Mutating a nanobody against an archaeal ACT domain protein

The target is an ACT domain-containing protein from Candidatus Micrarchaeota: MKELLVLAKDRIGLLADLSYALGQENVNIESISADTMGDKAVIHLVVSDEKKGKEILERRGFIVLSSDAMVVKVIDRPGELAKVARTLSDAKVNIKNVQLVTKERNIALYLFRVDNVKKASSLLKGYM

The starting binder is this nanobody, numbered sequentially: EVQLVESGGGLVQAGGSLRLSCVASGIGANIDDMAWYRQPPGNERDWVATILFGLTKYADSVKGRFTVSRDNAKNTLYLQMNSLEPEDTATYYCWDPAEQIWGQGTLVTVSS

Computed backbone of the complex, before any changes:
């Protein structure tokens, strides 16, 4: 099973609409969780058909992140992002790209693209 | 009572370019998180592009040819369409996923 990482604007009925879209085309949701930060939602899905699920959601206007992407929550103060980057580099995980997605109060949400998402996710559990 | 109005459609030769505009108006209107769709004659609506939280994604059929941009001062979303092909002929709509509203559409016809 493979995880899809989806960005969406948070709203009433979001998860219901997403679930309905997948079910209409016989893609089963094995696992779903959503985390919100301001008006933004990060949705983690495990589906029966990753490729079909991605296509369905993209046709409905959702942003489905690449399989080498992960979301990291970092305290928004000097040096905190550097700690995350160093943790990954010390474990020989290559960072392909980092992009700030949003800030809410004292937390920044970053999108990381890495060469080993499973290892990076394990190393950064406290940041996710 | 958010309203979306598309403009900029027209007739263009294959290989040409057009820029579509989508103006959002009404209480609570903004263009931060928007999508473009198109409906070819006699066919279902197709997703074209999404801009959400500063990230952009494009349908494979338009990647490298179409670009979404915004002018927040004018509350206007743009779709720059380059290297147009006859298969791009459609009515183009902007869509606000938060309000779940469509604009009226603007027709693009690409002749060979």
């Amino acid at each position: 099973m493979k995880e899809l990482l989806v960005l969406a604007k948070d709203r009433i009925g979001l998860l219901a609409d997403l679930s309905y879209a997948l079910g209409q085309e016989n893609v089963n949701i094995e696992s779903i969780s959503a985390d919100t930060m301001g008006d933004k939602a990060v949705i983690h899905l495990v589906v029966s058909d990753e490729k079909k699920g991605k296509e369905i959601l993209e046709r409905r206007g959702f942003i489905v992140l690449s399989s080498d992407a992960m979301v990291v929550k970092v305290i928004d103060r000097p040096g905190e992002l550097a700690k995350v980057a160093r943790t990954l580099s010390d474990a020989k995980v290559n960072i392909k790209n980092v992009q700030l997605v949003t800030k809410e109060r004292n937390i920044a949400l970053y999108l990381f693209r890495v060469d080993n998402v499973k290892k990076a996710s394990s190393l950064l559990k406290g940041y996710m | 009572e958010v309203q979306l109005v598309e403009s900029g459609g027209g007739l263009v030769q294959a290989g040409g370019s057009l820029r579509l505009s989508c103006v959002a108006s009404g209480i609570g209107a903004n263009i931060d998180d928007m999508a473009w769709y198109r409906q070819p004659p006699g066919n279902e609506r197709d997703w074209v592009a999404t801009i959400l939280f500063g990230l952009t994604k494009y349908a494979d059929s338009v990647k490298g040819r179409f670009t979404v941009s915004r002018d927040n001062a004018k509350n206007t979303l743009y779709l720059q369409m380059n290297s147009l092909e006859p298969e791009d002929t459609a009515t183009y709509y902007c869509w606000d996923p938060a309000e779940q509203i469509w604009g009226q559409g603007t027709l693009v016809t690409v002749s060979s």

All structures here, and all verdicts on whether a mutation strengthens, weakens or preserves binding, are computed rather than measured.

What does F53L do to the starting nanobody, our first reference? It is predicted to be harmful. F53, in CDR2, rests against the target's A8, K9 and K40. With leucine there, the complex cannot be modelled reliably, perhaps because a smaller side chain covers too little of that patch.

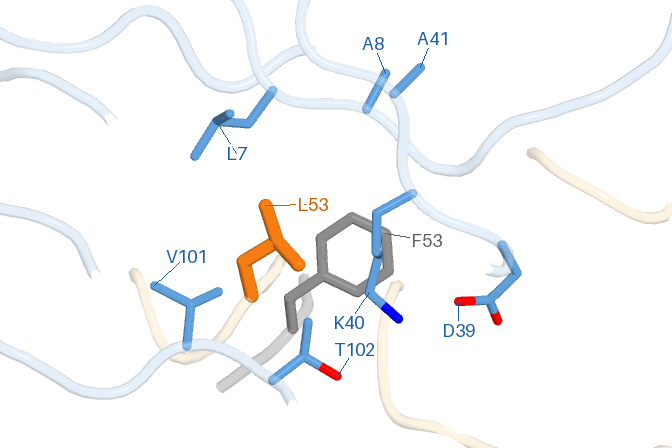
F53L near target A8, K40 and V101, with the old side chain in gray, the new one in orange and target residues in blue. These views use one predicted model apiece and draw its polar contacts as dashes; the text counts only contacts that most of the models share.

How does N30L+D33S fare in CDR1? The pair is predicted to destabilize the complex. The binder's N30 only grazes target K9, while D33 forms a salt bridge with it. Losing that charge pair could be the cost, but the variant has no dependable structure, and neither mutation can be singled out.

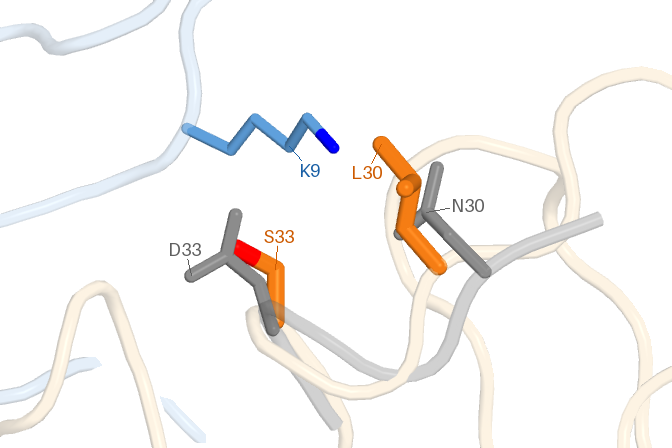
N30L+D33S beside target K9, overlaid on the reference pose.

What about D33Y? This variant is predicted to bind more weakly, and its placement on the target is uncertain. Tyrosine is bulky and uncharged, so it cannot reproduce the salt bridge to target K9 and may also crowd the site.

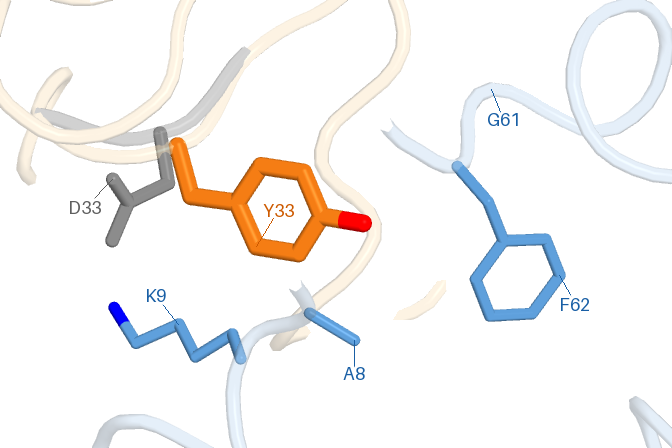
D33Y near target A8, K9, G61 and F62, overlaid on the reference pose.

How does CDR2 respond to T50L+F53I? The combination is predicted to be damaging. In the reference, T50 lies against target I63 and F53 against the patch around K9. No trustworthy complex emerges, though this is another weaker variant without a ring at binder position 53.

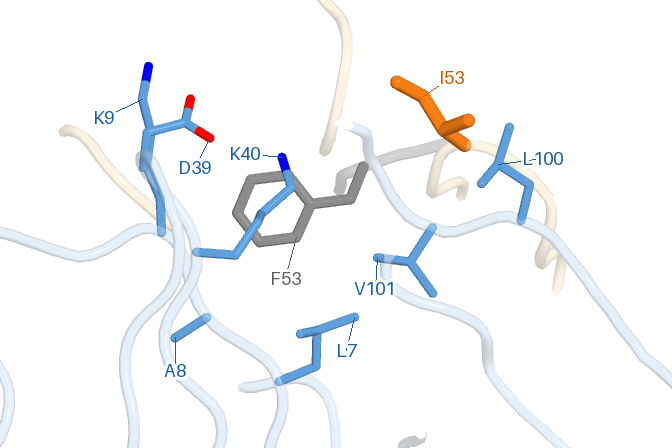
F53I near target A8, K9, K40 and V101.

And D33Y+P97W? It is predicted to be harmful, again with no clear binding mode. The backbone of P97, in CDR3, hydrogen-bonds to target R11 in the reference. D33Y is already unfavorable alone, so we learn little about tryptophan, except that it brings no rescue.

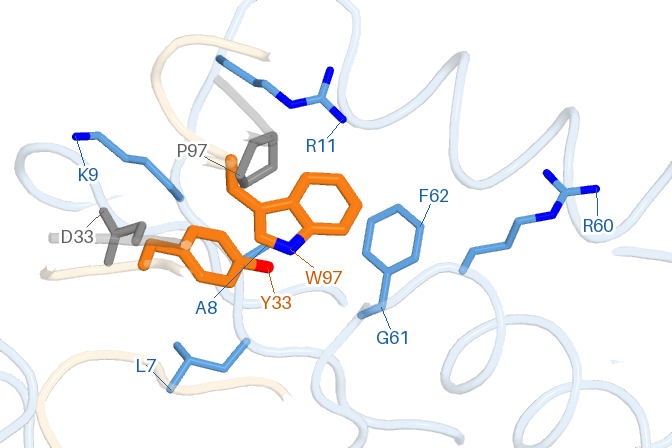
D33Y+P97W near target K9, R11, R60 and G61.

What happens with I31T+G54N? The pair is predicted to stabilize the complex greatly, and it becomes the reference. Binder position 31 makes no lasting contact with either side chain. In CDR2, G54 only skims target Q99, whereas N54 hydrogen-bonds to Q99 and the backbone of L100 and V101, and leans on V101. An amide can both donate and accept hydrogen bonds, which suits an exposed strand backbone.

CDR1 changes its contacts too: N30 now hydrogen-bonds to target K9, and D32 takes over the salt bridge from D33. N54 is the more visible contributor, but T31 could be reshaping its loop, so the credit stays with the pair.

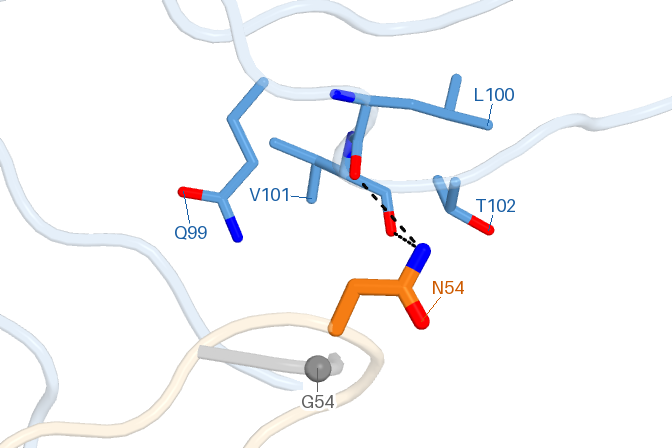
G54N beside target Q99, L100, V101 and T102.

Where does D32Q+K57F lead? To a variant predicted to bind much more weakly. Q32 gives up the salt bridge to target K9, and the binder's N30 and D33 let go of that lysine as well. In CDR2, F57 keeps K57's contact with target I63 and adds L65, but loses a hydrogen bond to the V64 backbone. The added hydrophobic contact and a new framework salt bridge, from E44 to target R59, apparently cannot compensate.

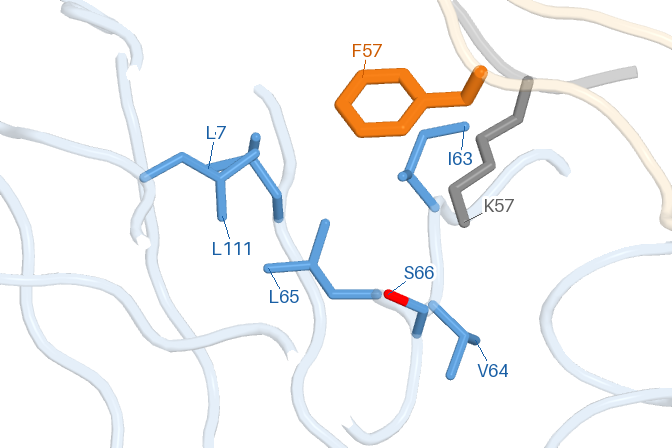
K57F near target I63, V64 and L65.

What comes of F53W+P97T? The pair is predicted to be advantageous and is carried forward. In the reference, F53 touches target K9 and K40, while the larger W53 also reaches L7, A8, V101 and T102. T97 settles against target R11, which proline only brushed. A broad ring spanning several strands is a plausible source of the gain, although the threonine may share in it.

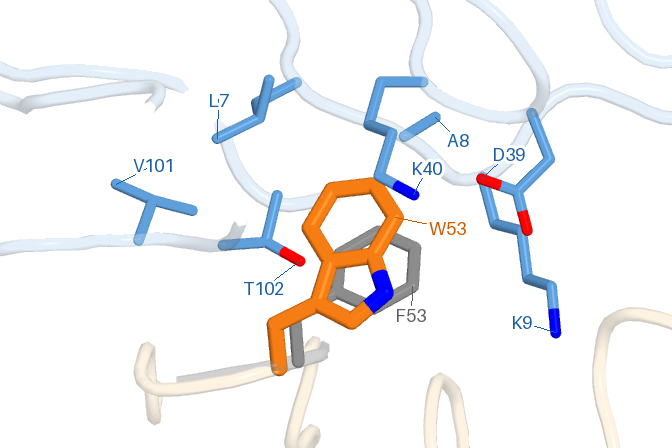
F53W among target L7, A8, K9, K40, V101 and T102.

How about N54F+Q100Y? It is predicted to destabilize the complex. F54 lies along target L100, V101 and T102 and keeps a backbone-to-backbone hydrogen bond with V101, but N54's other hydrogen bonds disappear. Binder position 100, in CDR3, is at the fringe of the interface either way. The likely lesson is that this strand prefers a polar partner at 54 to extra hydrophobic surface.

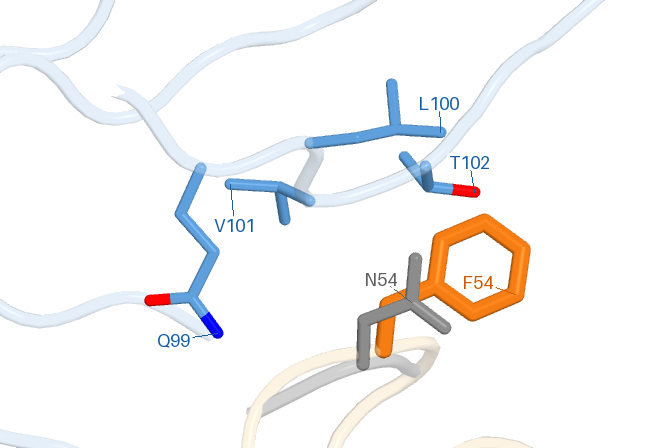
N54F beside target Q99, L100, V101 and T102.

What is the effect of L52A+A98Q? It is predicted to be highly damaging. L52, in CDR2, fills the space against target L7, A8 and I63, while alanine hardly reaches even I63. In CDR3, Q98 gains a hydrogen bond to target K9. That seems a poor exchange for emptying a hydrophobic site.

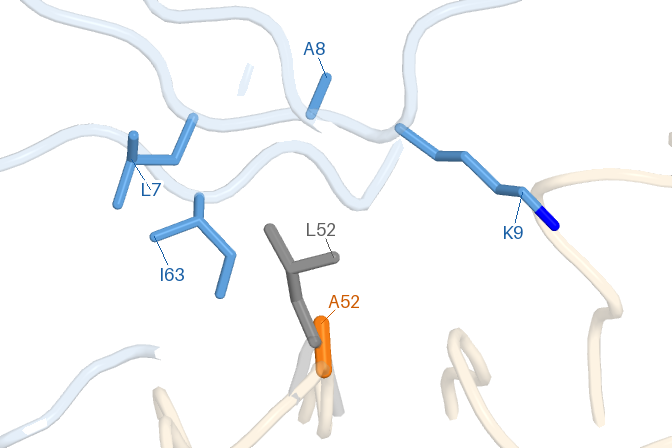
L52A near target L7, A8, K9 and I63.

What does D33S do alone on the current reference? It is predicted to be helpful, and the variant becomes the new reference. Serine touches target K9 just as aspartate did. Elsewhere, the binder's Y37 regains a hydrogen bond to the backbone of target R59, T97 bonds to R11 through its backbone, and A98 meets K9.

With D32 now supplying the salt bridge, a second negative charge may be a burden, especially with the target's D39 nearby. In round two, this mutation came with N30L, and it removed the only salt bridge to K9.

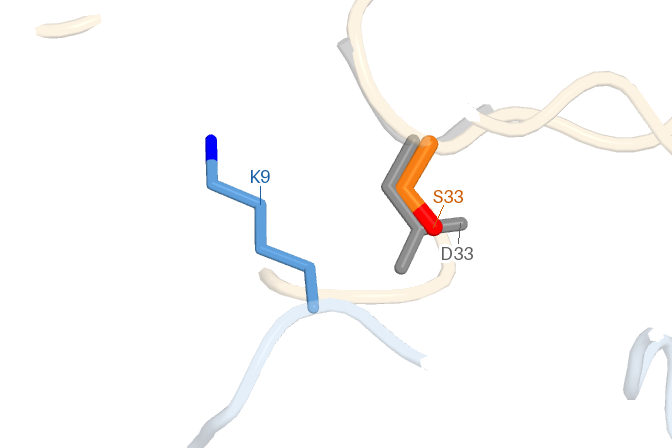
D33S beside target K9.

Is N30M+T50I a good trade? It is predicted to be very harmful. M30 loses the hydrogen bond to target K9. I50 touches more of the target, adding E58 and F62, but lacks the hydroxyl with which T50 can bond to the G61 backbone. The binder's D32 also shifts its salt bridge from K9 to R11. The broader packing appears not to repay these disrupted polar contacts.

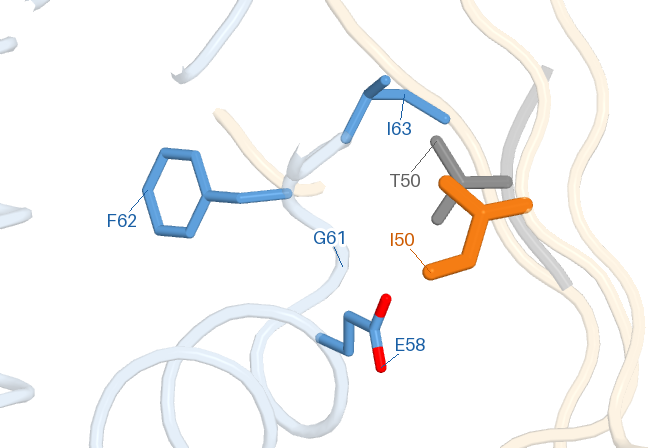
T50I near target E58, G61, F62 and I63.

How does the complex take D32N+L52Y? The pair is predicted to destabilize it severely, and no reliable arrangement is found. Asparagine removes the charge facing target K9, while tyrosine may be too large for leucine's place beside L7, A8 and I63. Either could be responsible.

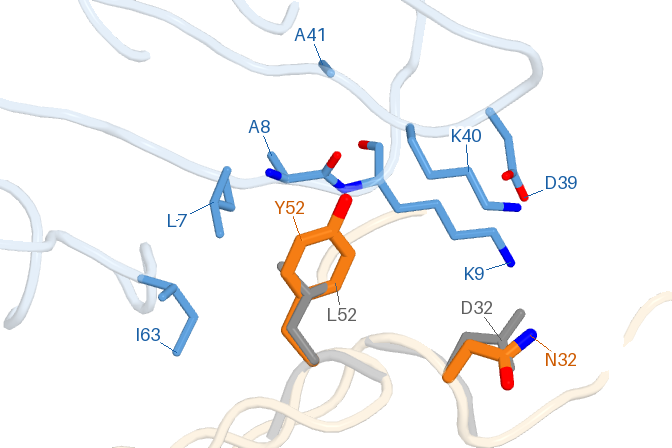
D32N+L52Y near target L7, A8, K9, D39 and I63, overlaid on the reference pose.

Can T50N stand in for the threonine? The variant is predicted to bind more weakly. N50 still hydrogen-bonds to the backbone of target G61 and touches G61 and I63, so the contacts do not explain the loss. Threonine's compact, branched shape may simply fit better.

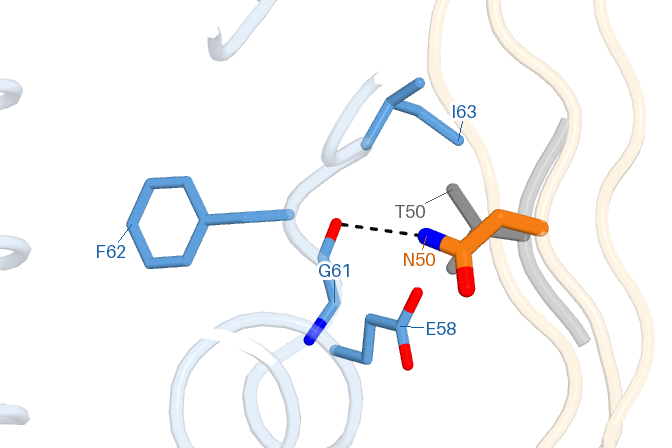
T50N near target E58, G61, F62 and I63.

What about N30V+K57T? It is predicted to be tolerated, with essentially no change, so the reference stays. V30 drops the hydrogen bond to target K9. T57 still touches target I63, and sheds both a salt bridge with E58 and a possible repulsion from K54, which may cancel out. Neither original side chain looks essential.

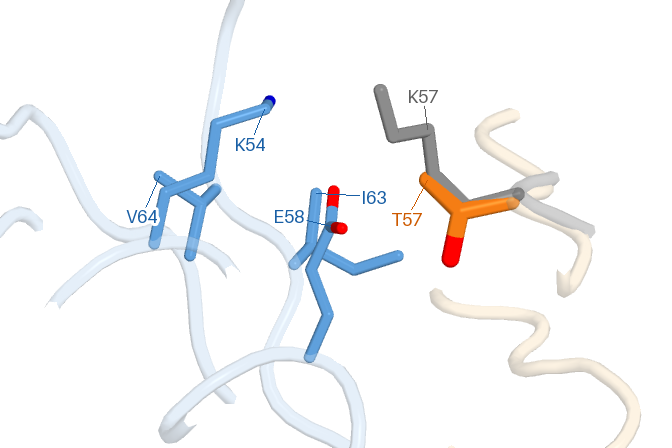
K57T near target K54, E58, I63 and V64.

What follows from D32E+T50H? The pair is predicted to be strongly damaging. Yet E32 keeps the salt bridge to target K9, and H50 keeps the hydrogen bond to G61 and the contact with I63. The contacts offer no clear explanation, though both side chains are larger and might strain the fit.

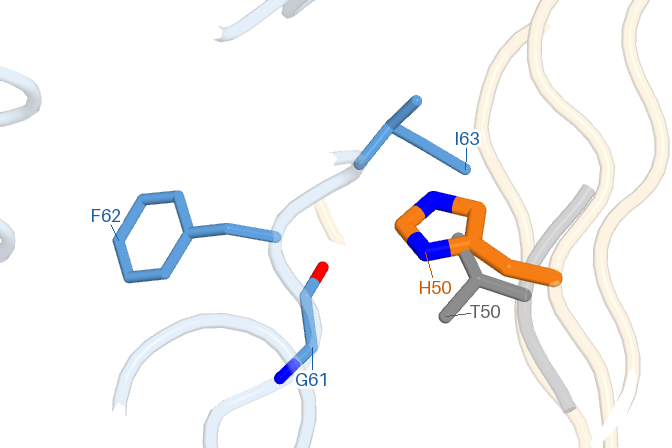
T50H near target G61, F62 and I63.

How much does L55T matter? This variant is predicted to bind far more weakly. L55, in CDR2, packs against target Q99 and V101, whereas the shorter, more polar threonine holds no stable contact. As the only mutation here, it points directly to the value of leucine's hydrophobic reach.

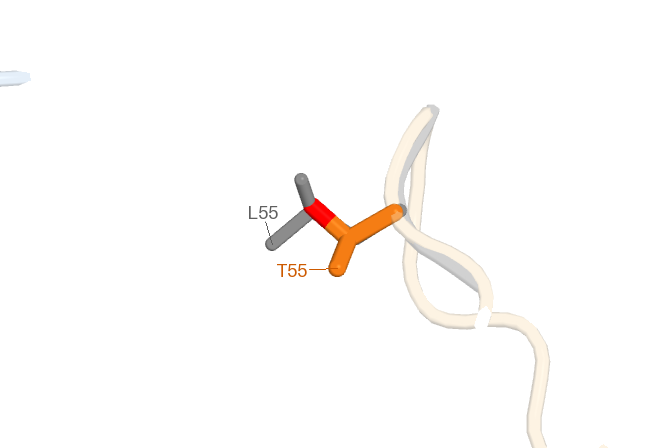
L55T, with the old binder overlaid on the new pose and no target residue close enough to be drawn.

What does S33L+T50I do? It is predicted to destabilize the complex sharply, leaving no convincing binding mode. Leucine adds bulk where serine touches target K9, and isoleucine again removes the hydroxyl facing G61. Their effects cannot be separated.

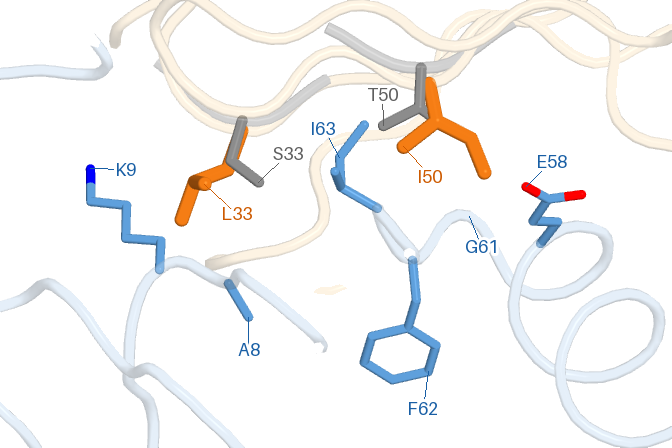
S33L+T50I near target K9, G61, F62 and I63, overlaid on the reference pose.

And D32L+T50S? This pair is predicted to be very harmful, and its structure is too uncertain to interpret. Leucine cannot form a salt bridge with target K9. Serine keeps a hydroxyl but lacks threonine's methyl group, which may help in packing against target I63.

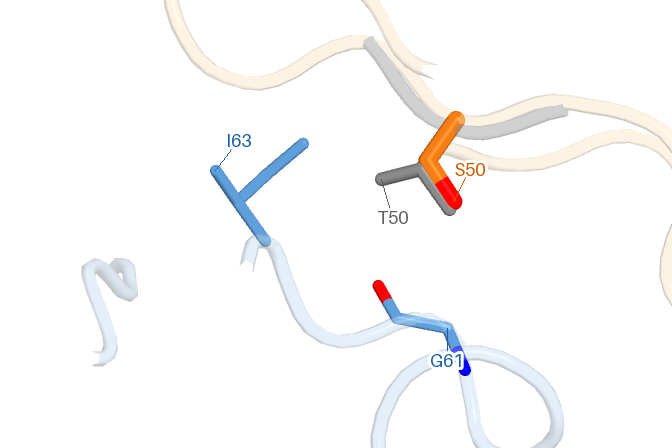
T50S near target G61 and I63, overlaid on the reference pose.

The best design is therefore the one from round eleven, carrying I31T+D33S+F53W+G54N+P97T. Its interface is modelled with confidence, and it is predicted to bind far more tightly than the starting nanobody.

Its sequence is: EVQLVESGGGLVQAGGSLRLSCVASGIGANTDSMAWYRQPPGNERDWVATILWNLTKYADSVKGRFTVSRDNAKNTLYLQMNSLEPEDTATYYCWDTAEQIWGQGTLVTVSS

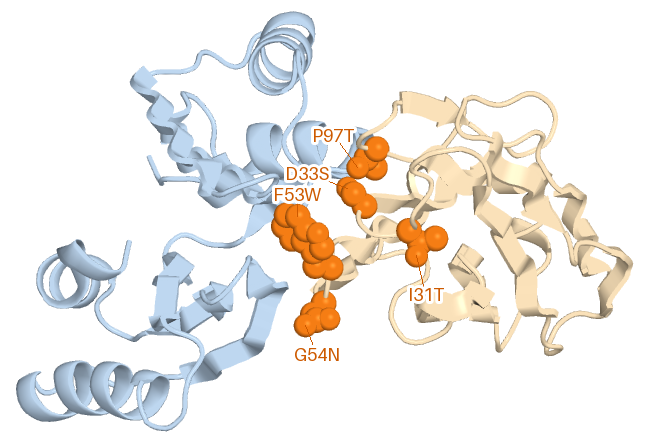
The final complex, with the target in pale blue, the binder in pale orange and side chains that differ from the start as orange spheres.

So what does this target want? The predictions favor a CDR2 that combines packing with backbone hydrogen bonds. That means leucine at 52 against target L7, A8 and I63, a large aromatic at 53 reaching from K9 to V101, asparagine at 54 along the Q99 to V101 strand, and leucine at 55 against Q99 and V101. Threonine at 50 suits target G61 and I63, and every variant replacing it fares worse.

Around target K9, the predictions favor a single aspartate at binder position 32, with a small, neutral residue at 33. The framework's Y37 and W47 meet the target between E58 and G61, and T97 meets R11, while binder positions 30 and 57 appear more forgiving. The changes to avoid are shrinking the hydrophobic side chains of CDR2, adding bulk at 33, removing the charge at 32, and giving up the hydrogen bonds at 50 or 54 for extra packing.